Client: The target is a BatD family protein from Flavobacteriaceae.

Target sequence: MFSKFIAFFLITLSSSVFQTDADNKFLESVHLVAEVSNTNPKKGEAITVVYKLYVSHDVGISGWEELKEPTYAKFDSENIEFETVKVENDNYKGKPYRYVIFRKTNLIPTDVGSLQIEPLQLKVTADLPSKEKNDFGMSVLKSYTKTLQTNTVTINVKS

Starting binder sequence: MEERLEEIRRALLEYYRRKGLEAKVQFYRDPEYDQWVVVVLVRRRTRGGLRWTILIFPIPYIQ

Modelled complex:
Amino acid sequence: MFSKFIAFFLITLSSSVFQTDADNKFLESVHLVAEVSNTNPKKGEAITVVYKLYVSHDVGISGWEELKEPTYAKFDSENIEFETVKVENDNYKGKPYRYVIFRKTNLIPTDVGSLQIEPLQLKVTADLPSKEKNDFGMSVLKSYTKTLQTNTVTINVKS
Amino acid sequence: MEERLEEIRRALLEYYRRKGLEAKVQFYRDPEYDQWVVVVLVRRRTRGGLRWTILIFPIPYIQ
Repeated sequence: MFSKFIAFFLITLSSSVFQTDADNKFLESVHLVAEVSNTNPKKGEAITVVYKLYVSHDVGISGWEELKEPTYAKFDSENIEFETVKVENDNYKGKPYRYVIFRKTNLIPTDVGSLQIEPLQLKVTADLPSKEKNDFGMSVLKSYTKTLQTNTVTINVKS
Repeated sequence: MEERLEEIRRALLEYYRRKGLEAKVQFYRDPEYDQWVVVVLVRRRTRGGLRWTILIFPIPYIQ
């Protein structure tokens, strides 16, 4: 009888592990990626940066807010507007996701040498499946919000 | 299914209209996973100007 009480107390301490599991699921399920058309342009040669949001097929994206936009130092920049987005399926690091391109930017380097494109930072809200069930036995979805950023991109500009 | 998708579209557009936000709703049929995906584009002001933010909801999530 006491051993089950102690086990219940230890299970309560393990409740913080469920928060860690949700964090892991979030970080495995949502990725921000920056890709460039050419990492070795000449000075004055236009390149395109494409920003992709990858999301697992069992996860929804219910919100996001841009926290930090790259300044594109040593580039002239022009955002490319689009009216619709395509949803694609693709593998990312060996695992399947859906993705959308949510931002495109044309860049023209104004300097030579090794230039960097700063990460884009977003506050993303994702809806993750939980182990909790409603009265009908269906999984309760729970919203989590995390700050994510893209990879840094290095551009080697030639003269 | 078209009737249900249009109900979802109307509800989403009304929700964002009440918030004073411009929104567009797209539906994508994913044959590989045999599901519908709702995409909502919400116009928001950022430091770099007006941009679309993107929400993604698989239909089993919404049903």

Consultant: All structures and binding outcomes here are computed predictions, not measurements.

Client: The binder's R51 forms salt bridges with target E66 and E69, close to the positive R103. What's R51A likely to do to binding?

Consultant: Likely nothing, so the parent sequence stays. Alanine makes no steady contact. Losing the salt bridges may be offset by relieving repulsion from R103.

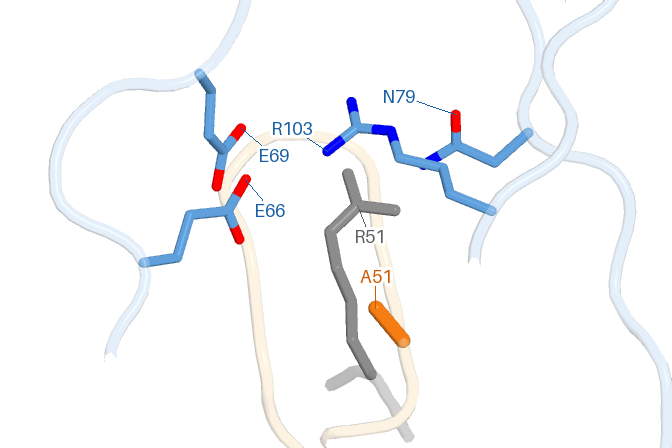
R51A near E66, E69 and R103, with the old side chain gray, the new one orange and target residues blue. Each close-up shows one of several predicted models, with close polar atoms joined by dashes; the text follows the consensus of the predictions, so the two can differ.

Client: D30 hydrogen-bonds to target N89 and pairs with R98. Does D30I improve predicted binding, or is it a liability?

Consultant: It's a major predicted liability. Isoleucine rests against R98 but makes neither polar interaction. A bulky, branched hydrophobe probably suits this polar spot poorly.

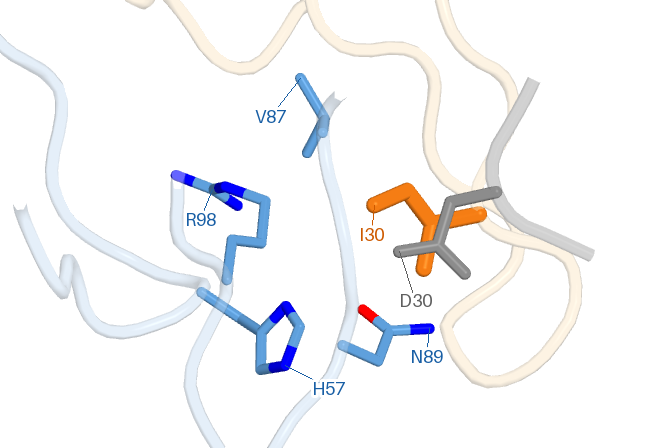
D30I beside target N89 and R98.

Client: Q26 lies against target T84 and hydrogen-bonds to the backbone of V85. Does Q26K bring stronger binding than the parent sequence?

Consultant: No, predicted binding weakens. Lysine finds no lasting partner, suggesting that glutamine's amide is better suited to the target's backbone.

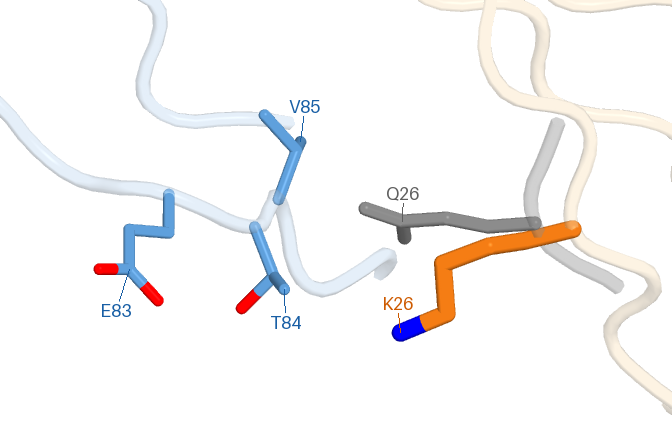
Q26K with target T84 and V85.

Client: I54, in the binder's third strand, nestles among target W64, V85, V100 and F102. Describe the change in predicted affinity from I54V.

Consultant: Predicted affinity rises, and I54V enters the parent sequence. Valine keeps V85 and F102, while binder I56 shifts from target V100 toward V87 and R98. A slightly smaller hydrophobe may let the strand settle more comfortably.

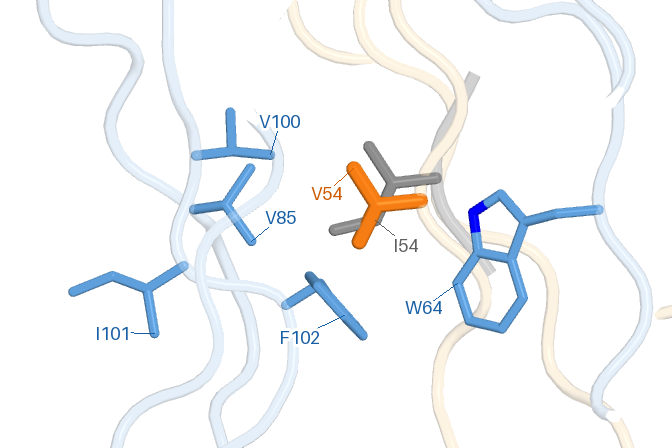
I54V among target W64, V85, V100 and F102.

Client: I56 pairs backbone to backbone with target I61 and touches I61, V87 and R98. Is I56L an improvement over the parent sequence?

Consultant: No, it's predicted to be on par, and isn't kept. Leucine loses V87 and R98 but retains both interactions with I61, which may matter more.

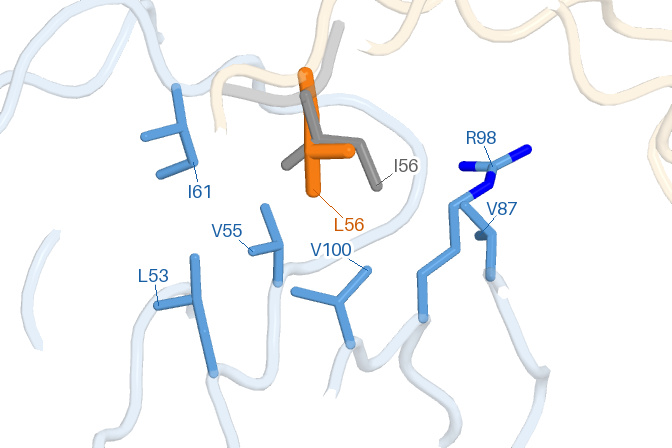
I56L with target I61, V87 and R98.

Client: Y33, in a binder loop, leans on target H57. Does Y33R weaken or strengthen the modelled grip?

Consultant: Neither, the modelled grip is essentially unchanged, so tyrosine stays. Arginine also lies against H57 and adds a hydrogen bond, but binder Q35 loses its bond to that residue's backbone, perhaps cancelling the gain.

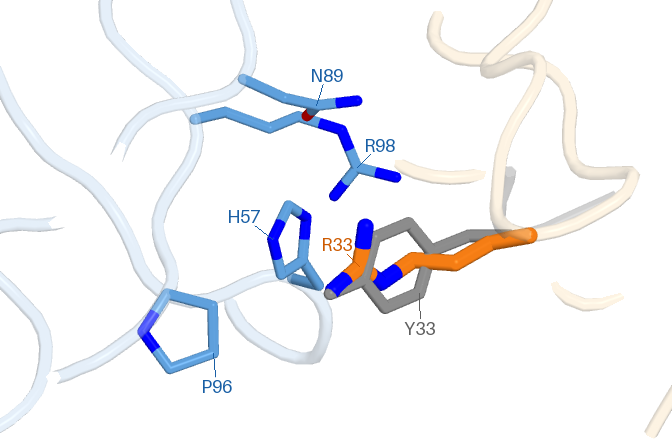
Y33R beside target H57.

Client: R51 pairs with target E69, V54 contacts V85 and F102, and P58 grazes H57, V59 and G60. What's R51I+V54Q+P58E likely to do?

Consultant: Likely diminish binding sharply. The binder shifts, with I51 on target N79, Q54 on W64 and E58 without a steady partner. A polar glutamine in the hydrophobic patch is a plausible cause, though it isn't isolated.

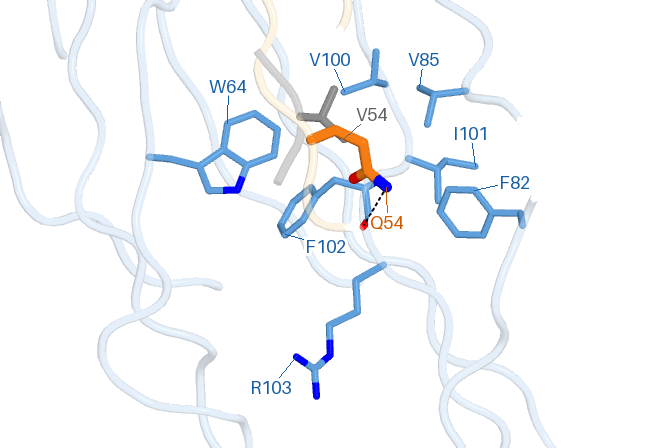
V54Q among target W64, V85 and F102.

Client: V37 rests on target R98, L41 rests on V85, and R47 brushes E69. Does V37K+L41Y+R47L help, or is it a liability?

Consultant: It's a severe predicted liability. No reliable bound arrangement emerges, so there are no new contacts to read. Lysine might repel R98, or tyrosine might crowd V85.

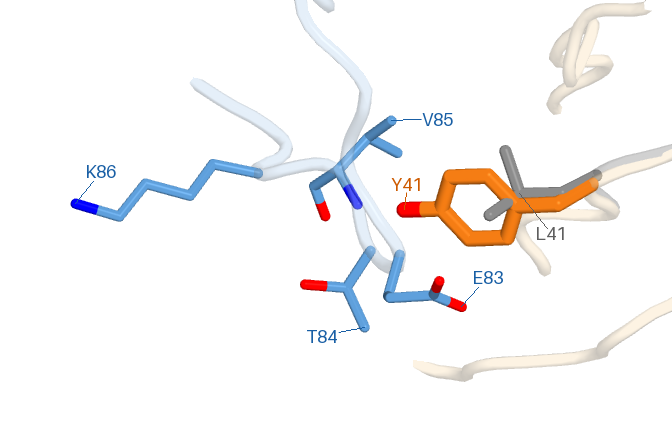
L41Y laid onto the parent sequence's pose, near target T84 and V85.

Client: K24 forms a salt bridge with target E83, T53 touches W64, and I56 contacts I61, V87 and R98. Does K24R+T53Q+I56L bring stronger binding?

Consultant: No, predicted binding matches the parent sequence, which stays. R24 only skims E83, Q53 touches W64 and bonds to its backbone, and L56 keeps I61 while losing the other two. Gains and losses may balance.

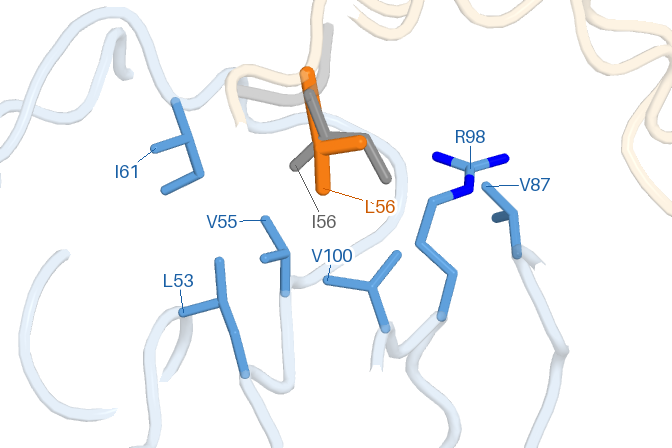
I56L, one of this trial's mutations, near target I61, V87 and R98.

Client: Y28 sits on target V87, E32 grazes N89, and V54 contacts V85 and F102. How does predicted affinity change with Y28W+E32N+V54A?

Consultant: Predicted affinity falls steeply. W28 spreads across target V87, E88 and R98, and N32 meets N89, but A54 trades its partners for W64. Alanine may underfill the hydrophobic patch, although the other mutations could share the blame.

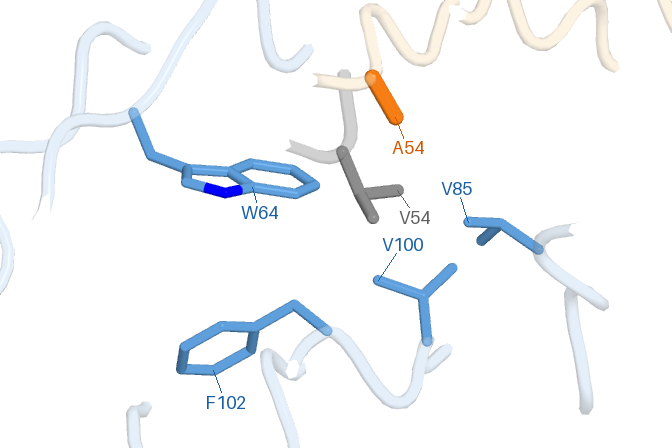
V54A with target W64, V85 and F102.

Client: Back to Y33, against target H57. Is Y33H an improvement?

Consultant: No, it's a predicted step backward. Histidine still touches H57, while binder I56 loses side-chain contact with target I61, V87 and R98. Perhaps the longer tyrosine and arginine support this end of the interface better.

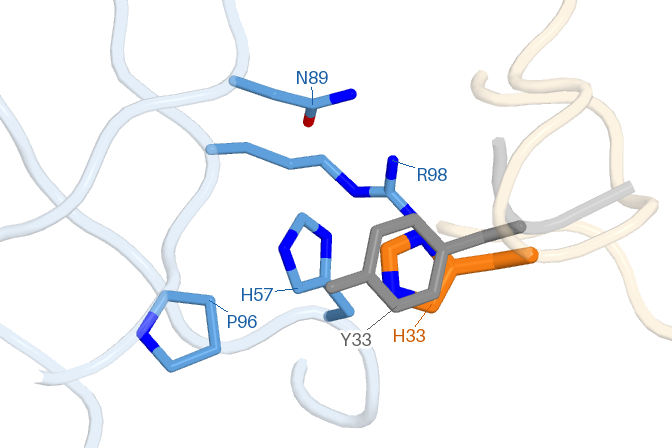
Y33H beside target H57.

Client: T53 touches target W64. Does T53M weaken or strengthen the grip?

Consultant: It's predicted to strengthen it, so T53M joins the parent sequence. Methionine also contacts W64, and its long, flexible, nonpolar side chain probably covers the ring better. Nearby, binder W52 gains target F82, while R51 loses its salt bridge with E69.

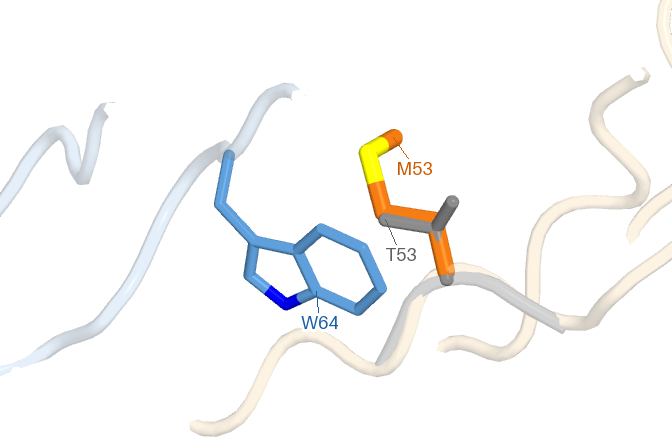
T53M against target W64.

Client: T46 touches target E66 and hydrogen-bonds to E69, L50 skims N79 and E81, and I56 contacts I61, V87 and R98. What's T46F+L50P+I56L likely to do?

Consultant: Likely nothing, and the set isn't kept. F46 lies against W64 and E66, P50 stays peripheral, and L56 keeps its backbone bond but moves its side chain to target V100. The new aromatic contact may just offset losses elsewhere.

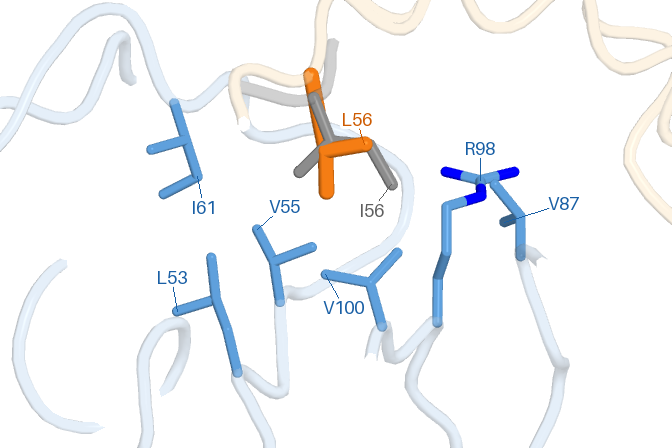
I56L near target I61 and V100.

Client: K24 pairs with target E83, R51 bonds to N79 and lies against R103, and Y61 touches M138. Does K24L+R51I+Y61F improve binding, or is it a liability?

Consultant: It's a predicted liability. L24, I51 and F61 touch E83, N79 and M138 respectively, but the salt bridge and hydrogen bond are gone. Hydrophobes may be poor partners for those polar residues, though no single mutation can be blamed.

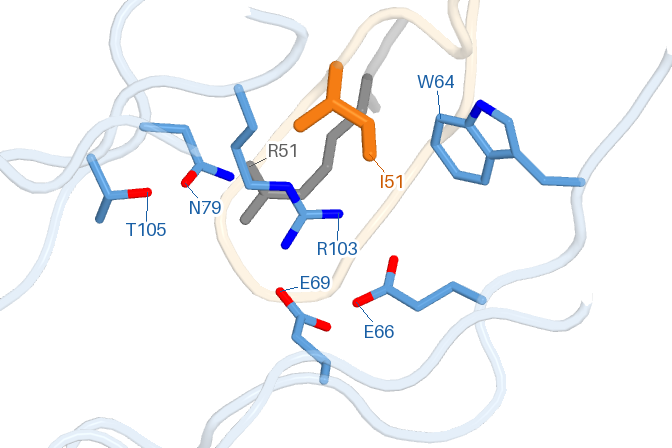
R51I near target N79 and R103.

Client: Again, K24 pairs with target E83. Does K24R alone bring stronger binding?

Consultant: No, predicted binding matches the parent sequence, and lysine stays. Arginine hardly reaches E83, so that particular salt bridge seems dispensable, at least while the positive charge remains.

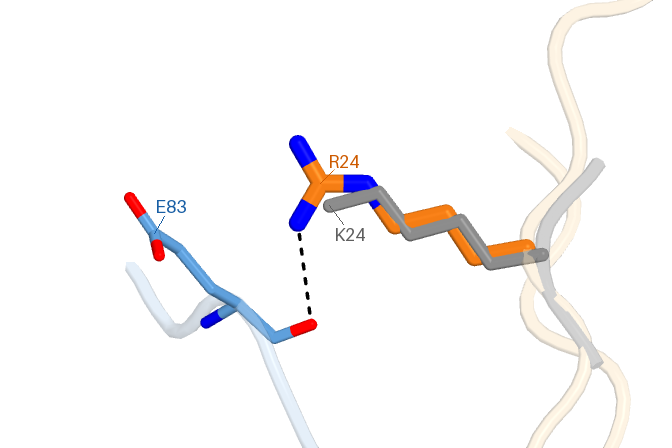
K24R beside target E83.

Client: Y28 sits on target V87. Describe the change in predicted affinity from Y28N.

Consultant: Predicted affinity holds steady, and the mutation isn't adopted. Asparagine still reaches V87, suggesting that an aromatic ring isn't required here.

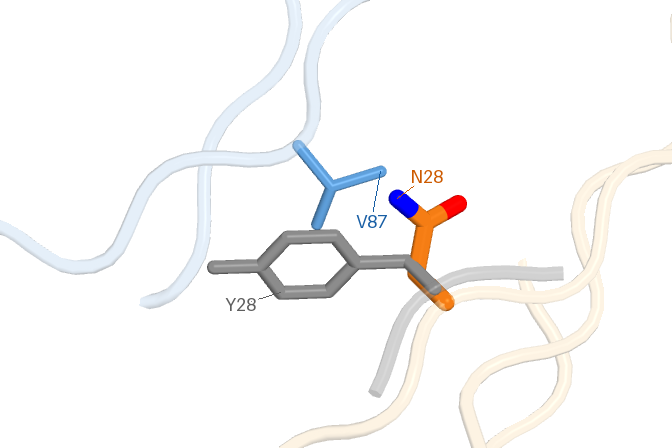
Y28N against target V87.

Client: K24 pairs with target E83, R51 contacts N79 and R103, and W52 touches F82 and bonds to its backbone. Is K24Q+R51K+W52Y an improvement?

Consultant: No, it's a predicted step backward. Q24 only brushes E83 and T84, K51 pairs with E69, and Y52 keeps both F82 interactions. Binder R43 also loses its salt bridge with target E81. Weaker attraction to the acidic E81 and E83 could explain the decline.

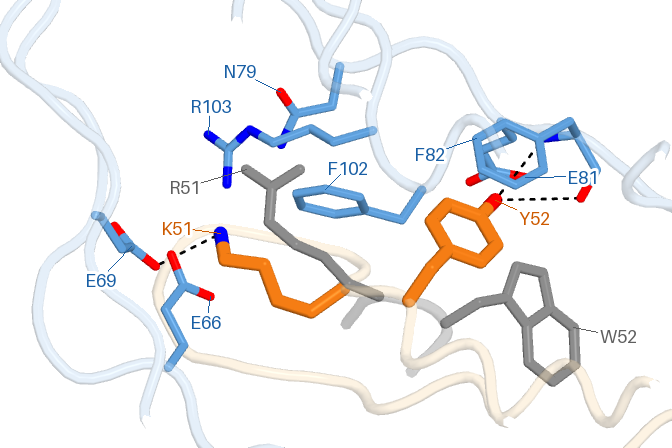
R51K+W52Y near target E69, F82 and R103.

Client: R47 grazes target E69, R51 contacts N79 and R103, and M53 rests on W64. Does R47Y+R51A+M53E weaken or strengthen the grip?

Consultant: It's predicted to weaken it. Y47 lies against E69 and bonds to it through the backbone, A51 has no steady partner, and E53 still touches W64. R51A alone was neutral earlier, so I suspect the glutamate, a charge against an aromatic ring, or the combined loss of two arginines near acidic residues.

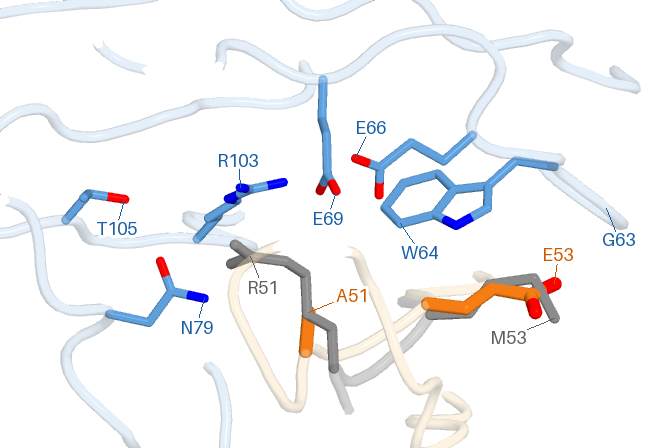
R51A+M53E near target W64, E69 and R103.

Client: D30 interacts with target N89 and R98, T46 with E66 and E69, and I62 has no steady partner. What's D30A+T46F+I62E likely to do?

Consultant: Likely enhance binding, and all three are kept. A30 only grazes R98, F46 lies against W64 and E66, and E62 remains unpartnered. Binder R44 gains a salt bridge with target E65. Better coverage around W64 may help, but T46F also appeared in a neutral trial, so the credit is uncertain. Alanine's acceptance hints that isoleucine's bulk was the earlier problem at position 30.

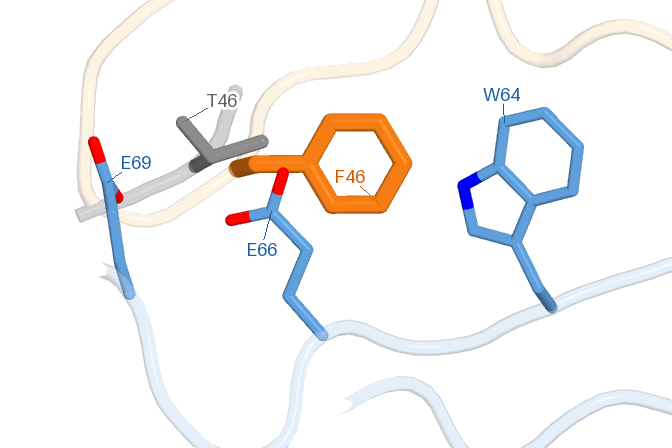
T46F with target W64, E66 and E69.

Client: Which design is best overall?

Consultant: The one carrying D30A+T46F+T53M+I54V+I62E. It's predicted to bind far better than the starting design, with a confidently modelled interface.

Its sequence: MEERLEEIRRALLEYYRRKGLEAKVQFYRAPEYDQWVVVVLVRRRFRGGLRWMVLIFPIPYEQ

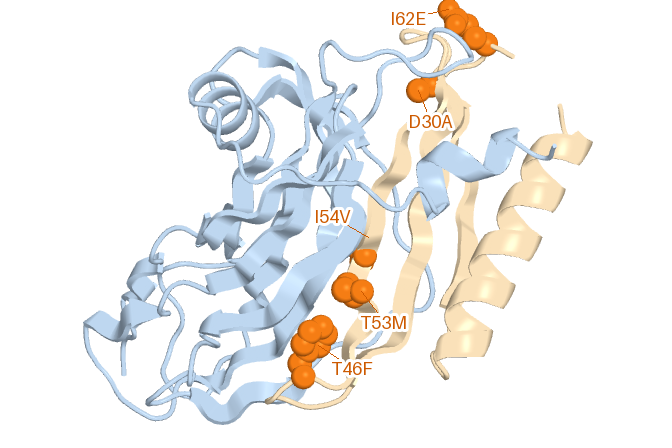
The final complex, with the target pale blue, the binder pale orange and the mutated side chains as orange spheres.

Client: What does this target want from a binder?

Consultant: The predictions favor a binder strand that pairs with target I61 and presents nonpolar side chains. Binder position 54 does best with valine, facing target W64, V85, V100 and F102. Methionine at 53 suits W64, with phenylalanine at 46 a plausible companion. Position 56 accepts isoleucine or leucine.

Around that core, they favor glutamine at 26 for the target's V85 backbone, and tyrosine or arginine at 33 against H57. Positive residues at 24, 43 and 44 complement target E83, E81 and E65. Positions 28 and 51 each tolerate a smaller residue, and alanine works at 30 in combination.

They argue against isoleucine at 30, lysine at 26 and histidine at 33. With less certainty, since these came in groups, they also discourage alanine or glutamine at 54, glutamate at 53, removing the charge at 24, and combining lysine at 37 with tyrosine at 41.